# A helical minibinder for a Dendrolimus odorant binding protein

The target, an odorant binding protein from Dendrolimus: MQIHSSVSVFVVCAILFTGQTNCARTVVKAPPELAGPILETISACSRETKNNPERITSAMKENKVFEDDAFLKFIDCTFQKSGYAKPDGTLDIEKSVKVFPKNVDMKTVFENCNKDKGSTRVETTFKIYKCYQQTSPVQLVF

The starting binder, a 70-residue miniprotein: QKELIKELDEMIKFLKRLAEFFQEYQEEMSNNPDNEEEEAQERSYYFQFTFYILYYLQELKEKIKEEEKQ

Predicted structure:
Amino acid sequence: MQIHSSVSVFVVCAILFTGQTNCARTVVKAPPELAGPILETISACSRETKNNPERITSAMKENKVFEDDAFLKFIDCTFQKSGYAKPDGTLDIEKSVKVFPKNVDMKTVFENCNKDKGSTRVETTFKIYKCYQQTSPVQLVF
Amino acid sequence: QKELIKELDEMIKFLKRLAEFFQEYQEEMSNNPDNEEEEAQERSYYFQFTFYILYYLQELKEKIKEEEKQ
């Protein structure tokens, strides 16, 4: 009996990330017109919150969720500047689902994640971001 | 000094358009579903590269603005 490398990789991913969807997530492309505005927002927020660019690209490339104060402030800054978060830190679900293809049920994901409240706007948005990263069926790429 | 800020603003504007153009071009050239993951990774690299350049151009612009106030 011989184990194929591709089968072994899938089994290991499933075991290590039980309940996670990002191990074999389908990649979806954001609308091209969002690239400029999102790029400007991420750049501005990285500077304002003193997150160096290598850290931010590591978060984007590897789907890392840092938990220090600077990164929490970065997430809050980007969601507020982009308008995808409401003033209380929860997502604007109608606006946020429009970033994704209609055949992907992101509304349910965002509705569930919006239940994750923190004691502040910054904590609320970070908890929701973390929930999204853990439960989204798709990987969004710009 | 005001002219330098204007040049930086034009470069920033160009980089934003370049990011949008690359994504539109890649979608137009890519009709093969077998390449989807490779295209997504390549798209992500160009987005991150443009992010690095934009970050430092905006940093320079803010420094110039602060020196003008002194």
């Amino acid at each position: 009996m011989q184990i194929h490398s591709s089968v072994s990789v899938f089994v290991v991913c499933a075991i290590l990330f039980t309940g996670q969807t990002n191990c074999a997530r389908t990649v979806v492309k954001a609308p091209p017109e969002l690239a400029g505005p999102i790029l400007e927002t991420i750049s501005a927020c990285s500077r304002e919150t003193k997150n160096n660019p290598e850290r931010i690209t590591s978060a984007m490339k590897e789907n890392k969720v840092f938990e220090d104060d600077a990164f929490l402030k970065f997430i809050d800054c980007t969601f507020q500047k982009s308008g995808y978060a409401k003033p209380d830190g929860t997502l604007d679900i109608e606006k946020s689902v429009k970033v994704f293809p209609k055949n992907v049920d992101m509304k349910t994901v965002f509705e569930n994640c919006n239940k994750d409240k923190g004691s502040t706007r910054v904590e609320t948005t970070f908890k929701i971001y973390k929930c999204y990263q853990q439960t989204s069926p798709v990987q969004l790429v710009f | 000094q005001k002219e330098l800020i204007k040049e930086l603003d034009e470069m920033i504007k160009f980089l934003k358009r370049l990011a949008e153009f690359f994504q539109e071009y890649q979608e137009e050239m890519s009709n093969n579903p077998d390449n989807e993951e490779e295209e997504a990774q390549e798209r992500s690299y160009y987005f991150q590269f443009t992010f690095y350049i934009l970050y430092y151009l905006q940093e320079l612009k803010e420094k110039i603005k602060e020196e003008e106030k002194q």

The site centres on two helical stretches of the target, Pro32 to Arg47 and Pro53 to Lys61, with Lys29, Ala30, Val141 and Phe142 at one end. The binder's helix 2 lays aromatic side chains across it, while helix 1 runs past the target's Pro32, Gly36 and Glu40. All structures here are predicted, and every binding outcome is computed from them rather than measured.

Each mutant is built from the best design so far, called the reference, and compared with it. Swaps are always in the binder.

## Around the target's Lys29 and Pro32

Is the Glu39→Phe mutant predicted to be a stronger binder than the reference? No, it is about equivalent, so the starting design stays. Glu39, on helix 2, forms a salt bridge with target Lys29, which the phenyl ring only grazes. That charge pair seems to contribute little.

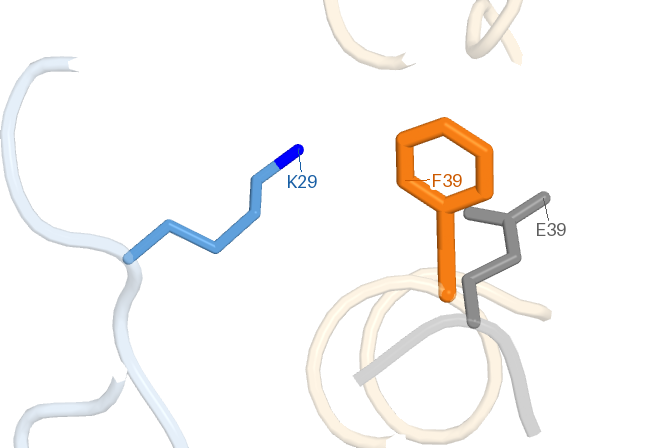
Glu39→Phe beside target Lys29, with the old side chain gray, the new one orange and target residues blue. Throughout, dashed lines are the polar contacts of just the one model drawn; some don't hold up in repeat predictions, and the text doesn't count them.

What do Leu15→Ala and Glu27→Asp do to predicted binding? They leave it essentially unchanged and are not kept. Position 15, on helix 1, has no lasting target contact either way. Position 27 trades packing on target Pro32 for a salt bridge with Lys29, while the binder's Glu24 and Arg43 lose some packing. The gains and losses may cancel.

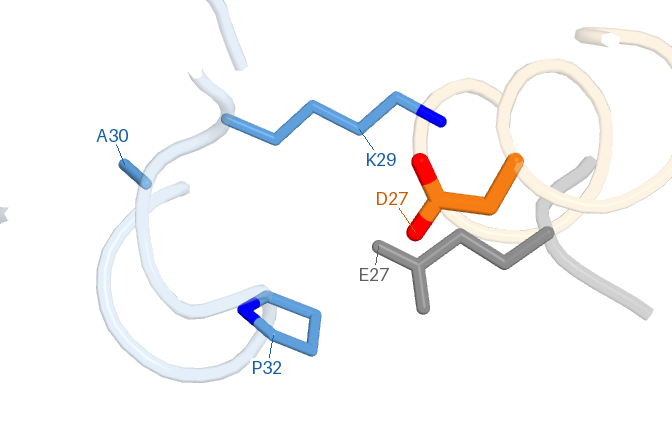
Glu27→Asp with target Lys29, Ala30 and Pro32.

Do Gln23→Asn and Tyr55→Glu improve predicted binding? No, they make it worse and are dropped. In the reference, Gln23 rests on target Pro32 and Phe142, and Tyr55 on target Ser46, Arg47 and Pro53. The mutant cannot be placed reliably. Replacing a broad ring with a small charged group could be costly, but the swaps are not separated.

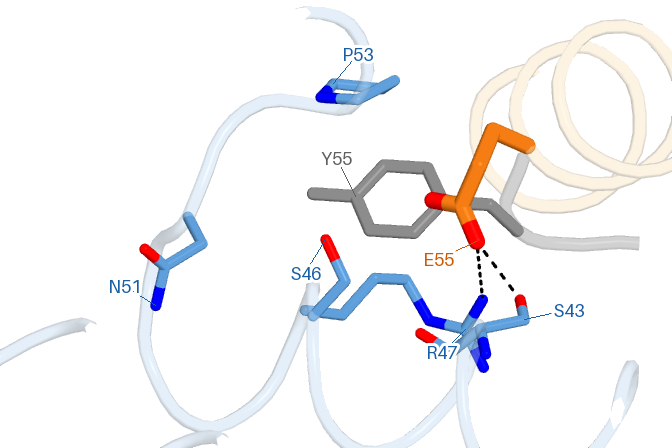
Tyr55→Glu with target Ser43, Ser46, Arg47 and Pro53.

Can the mutant with Gln23→Asn and Gln48→Phe out-bind the reference in the model? Yes, it can, and it becomes the reference. The shorter Asn23 keeps target Pro32 but lets go of Phe142. On helix 2, Phe48 retains the glutamine's contacts with target Thr57 and Lys61 and adds Met60, a natural partner for a nonpolar ring. Neither swap can be credited alone, though tolerance of Asn23 here points to Glu55 as the previous mutant's likely problem.

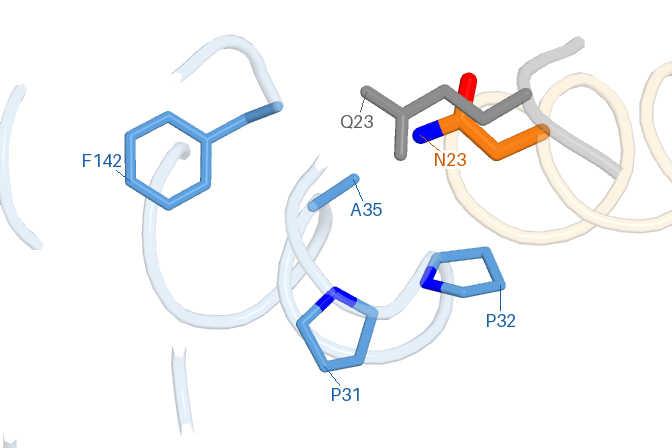
Gln23→Asn with target Pro31, Pro32, Ala35 and Phe142.

Is the mutant with Glu24→Gln and Arg43→Lys expected to bind more tightly? No, far less tightly, and it is discarded. In the reference, Glu24 touches target Pro32, while Arg43 lies against target Lys29 and Phe142 and hydrogen-bonds to the Ala30 backbone. No dependable pose emerges for the mutant. Lysine keeps the charge but lacks arginine's flat guanidinium group, which may matter, although Gln24 could also contribute.

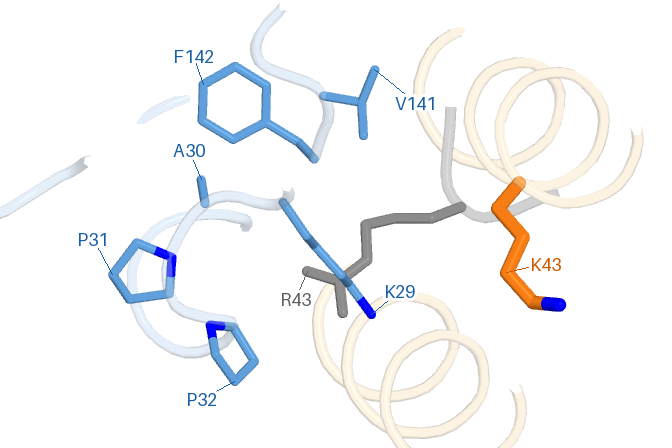
Arg43→Lys with target Lys29, Ala30, Val141 and Phe142.

## The aromatic face of helix 2

Do Glu27→Asn, Phe48→Val and Phe51→Leu disrupt the predicted association? Yes, they weaken it, and the reference stands. Glu27 normally touches target Pro32, Phe48 covers target Thr57, Met60 and Lys61, and Phe51 sits among target Ile42, Ser43, Pro53 and Ile56. The mutant's position is uncertain, but smaller aliphatic side chains plausibly leave this surface underfilled.

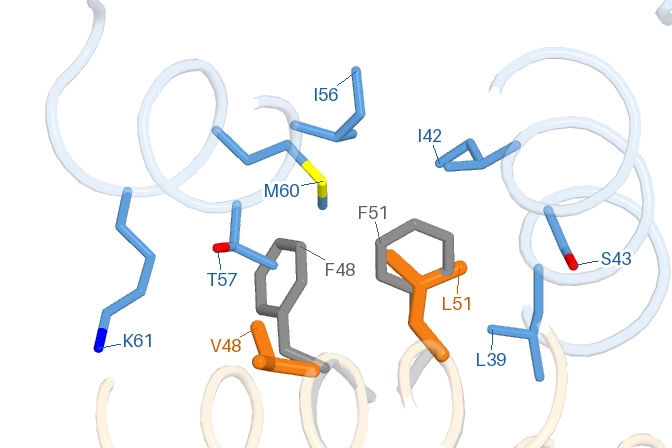
Phe51→Leu and Phe48→Val with target Ile42, Ile56, Thr57, Met60 and Lys61.

Is the Tyr55→Phe mutant a stronger binder in the model? Yes, stronger, and it is carried forward. Without its hydroxyl, the ring still lies on target Ser46, Arg47 and Pro53. Elsewhere, the binder's Glu36 gains a salt bridge with target Lys29, and its Gln58 loses hydrogen bonds to target Ser43 and Arg47. The hydroxyl looks dispensable, but these contacts do not clearly explain the gain.

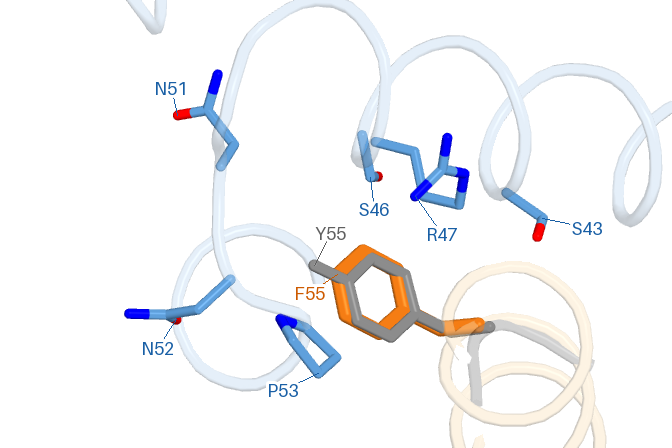
Tyr55→Phe with target Ser43, Ser46, Arg47 and Pro53.

What do Ser44→Gln, Leu54→Tyr and Gln58→Asp do to modelled binding? They enhance it, and all three enter the reference. Ser44 only brushes target Lys61, whereas Gln44 reaches Val141. Tyr54 extends the leucine's contact with target Leu39 to Glu40 and Ser43, a mixed surface suited to a ring with a polar tip. Asp58 turns packing on target Arg47 into a salt bridge. Any of these could underlie the gain.

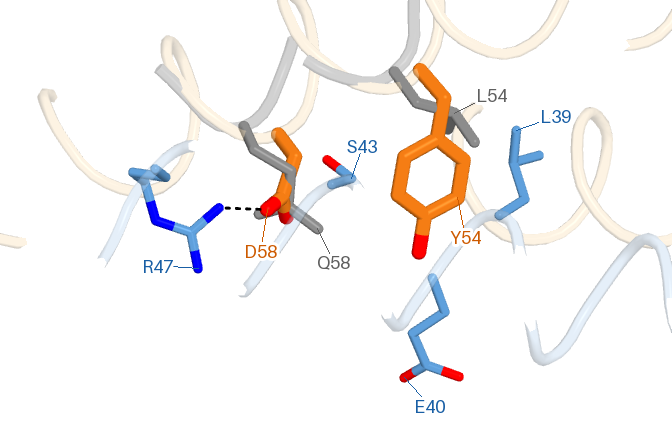
Leu54→Tyr and Gln58→Asp with target Leu39, Glu40, Ser43 and Arg47.

## The target's Phe142 corner and the binder's loop

Do Leu15→Phe, Asn23→Leu and Glu36→Tyr improve predicted binding? No, they make it much worse and are left behind. Leu15 and Glu36 hardly reach the target in this reference, but Asn23 now hydrogen-bonds to the backbone of target Phe142, which a leucine side chain cannot do. That loss or the added bulk may be responsible, though the mutant gives no trustworthy pose to check.

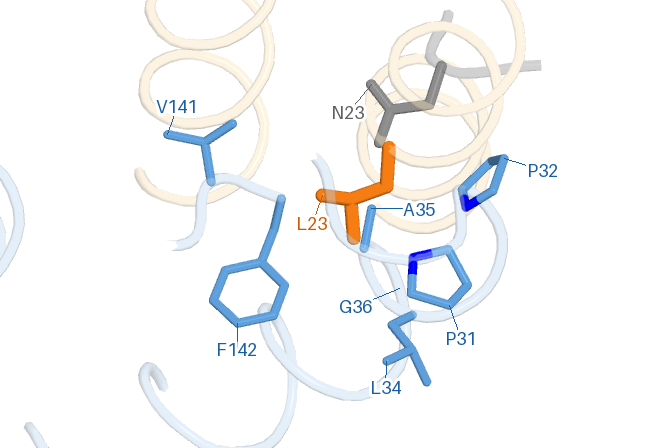
Asn23→Leu, laid onto the earlier design's pose, with target Pro32, Ala35 and Phe142.

Can the Arg43→Leu mutant out-bind the reference in the model? No, it falls far short and is dropped. Leucine still touches target Lys29 and Phe142, but loses Val141 and the hydrogen bond to the Ala30 backbone. The binder's Glu20 and Glu39 also lose polar contacts. Removing a positive charge from beside target Lys29 evidently does not compensate. Together with the lysine mutant, this suggests that arginine's shape and hydrogen bonding matter more than charge alone.

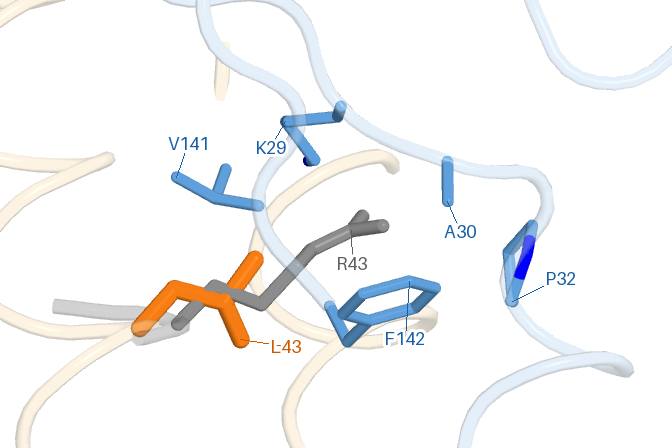
Arg43→Leu with target Lys29, Ala30, Val141 and Phe142.

Is the Ser30→Glu mutant expected to bind more tightly? No, less tightly, so serine stays. Neither side chain in this binder loop holds a contact with the target, leaving the decline unexplained.

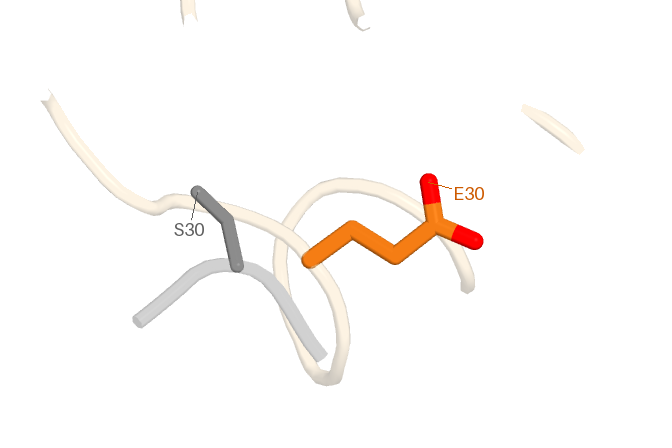
Ser30→Glu, with no target residue near enough to draw.

## Across both helices and their edges

Do Ala19→Val and Phe55→Tyr disrupt the predicted association? No, they promote it, and the mutant becomes the reference. On helix 1, Ala19 only skims target Ala35 and Leu39, while the larger valine settles against Ala35. Position 55 contacts target Ser43, Ser46, Arg47 and Pro53 with either ring. Since removing this hydroxyl helped earlier, valine is the likelier source of the gain, but it is not tested alone.

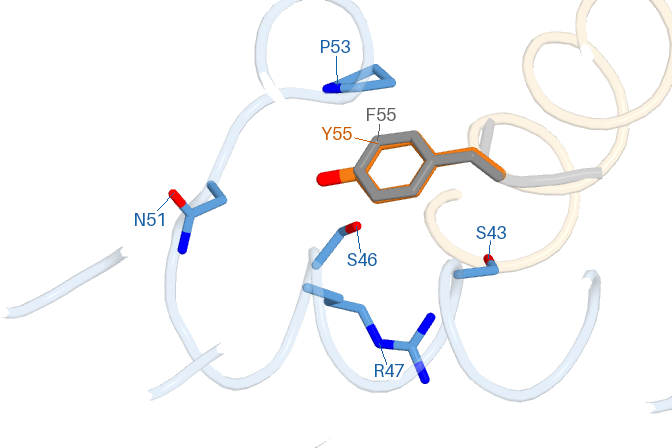
Phe55→Tyr with target Ser43, Ser46, Arg47 and Pro53.

Is the mutant with Met11→Glu, Arg43→Leu and Tyr56→Ile a stronger predicted binder? No, it is far weaker and is set aside. Met11 makes no regular target contact, Tyr56 leans on target Pro53, and Arg43 bonds to the target's Ala30 backbone. The mutant has no convincing placement. Leu43 was very costly by itself, so little can be inferred about the other swaps.

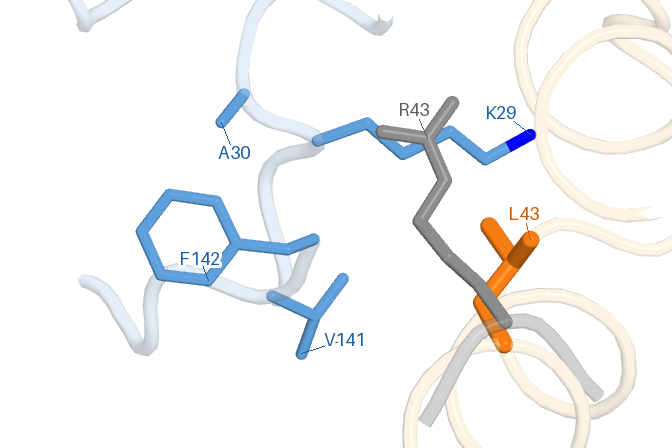
Arg43→Leu with target Lys29, Ala30, Val141 and Phe142.

What do Glu39→Trp and Phe47→Leu do to computed binding? They impair it severely and are not kept. Glu39 pairs with target Lys29, and Phe47 fills a hydrophobic patch of target Ala35, Ile38, Leu39, Ile42 and Phe142. The mutant's pose is unresolved. Because position 39 accepted a ring earlier, the smaller Leu47 is the likelier cause, though tryptophan's bulk could contribute.

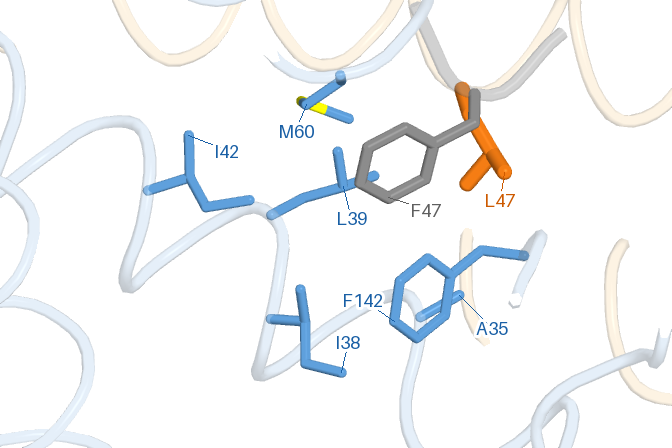
Phe47→Leu with target Ala35, Ile38, Leu39, Ile42 and Phe142.

Do Glu20→Lys and Tyr52→Ile improve modelled binding? No, they make it much worse, and the reference holds. Lys20 still touches target Glu33 but loses the glutamate's packing and backbone hydrogen bond at Gly36. Ile52 stays on target Pro53 and Glu54 but has no hydroxyl to bond with Thr57. Either lost bond could matter.

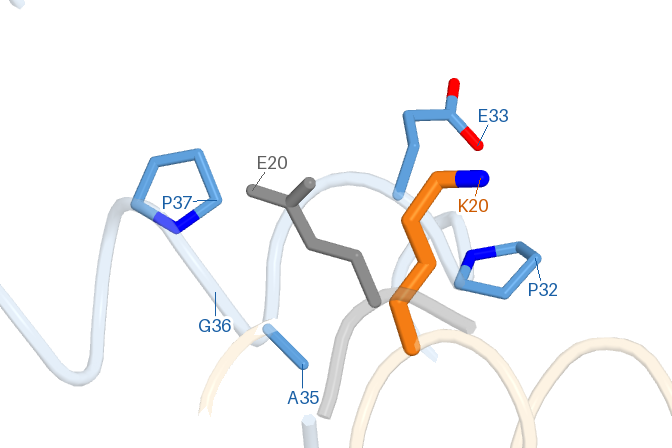
Glu20→Lys with target Pro32, Glu33, Gly36 and Pro37.

Can the mutant with Leu8→Ile, Gln26→Asn and Glu59→Ile out-bind the reference in the model? No, it falls far short and is discarded. Position 8 stays off the target, position 59 still only grazes target Arg47, and Asn26 turns a glancing contact with target Lys29 into a hydrogen bond. However, the binder's Tyr52 loses its bond to target Thr57, and Glu36 its salt bridge. The cost may be indirect, perhaps because β-branched isoleucines suit helices less well.

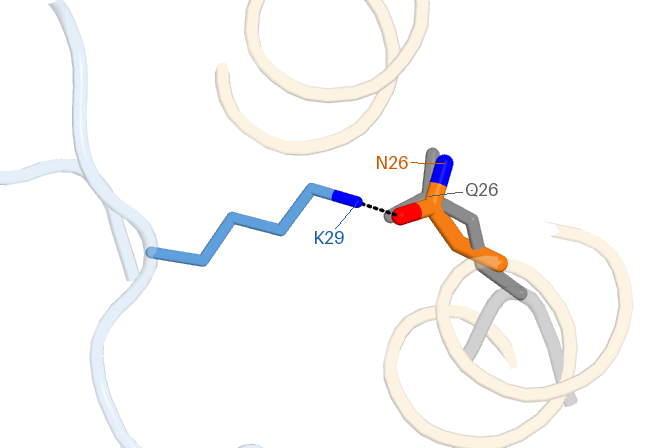
Gln26→Asn beside target Lys29.

Is Ser30→Glu expected to tighten binding in the current reference? No, it loosens it, and serine is retained. The loop position again has no stable target contact, and the binder's Asp58 gains packing on target Arg47. The contacts offer no explanation, but an effect on loop shape is possible.

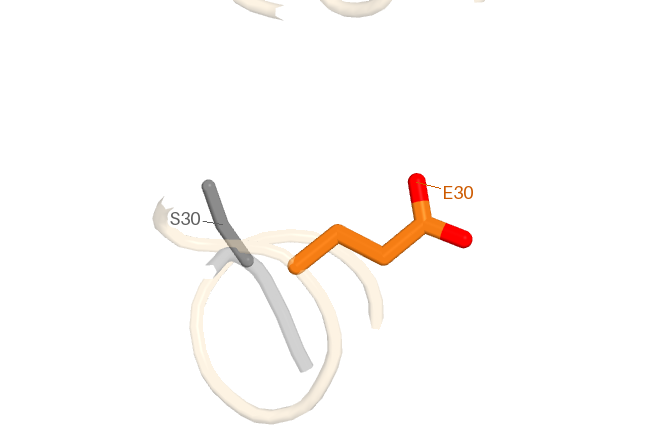
Ser30→Glu, with no target residue within drawing range.

## The whole interface

The best design carries Ala19→Val, Gln23→Asn, Ser44→Gln, Gln48→Phe, Leu54→Tyr and Gln58→Asp, with position 55 back to tyrosine. It is predicted to bind far better than the start, with a confidently modelled interface.

Its sequence: QKELIKELDEMIKFLKRLVEFFNEYQEEMSNNPDNEEEEAQERQYYFFFTFYIYYYLDELKEKIKEEEKQ

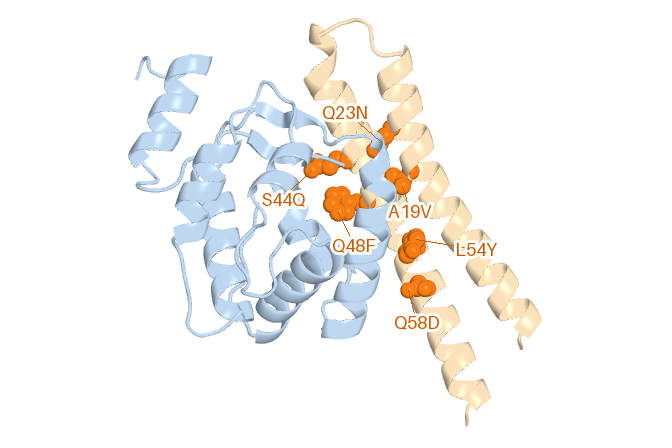
The final complex, with the target pale blue, the binder pale orange and side chains that differ from the start as orange spheres.

The predictions favor a broad aromatic face on helix 2. Phe47, Phe48 and Phe51 cover the target's nonpolar surface around Leu39, Ile42, Ile56 and Met60, Tyr54 extends the face toward Glu40, and either phenylalanine or tyrosine at 55 lies across Arg47 and Pro53.

Around that face, they favor well-placed polar groups. The clearest is Arg43, bonded to the target's Ala30 backbone. Evidence from combined swaps also supports Glu20 at target Gly36, Asn23 at Phe142, Tyr52 at Thr57 and Asp58 opposite Arg47, with Val19 filling the space by target Ala35.

They argue against replacing Arg43, shrinking the central rings, or putting glutamate at 55 or at loop position 30. New contacts with target Lys29 bring no dependable predicted gain.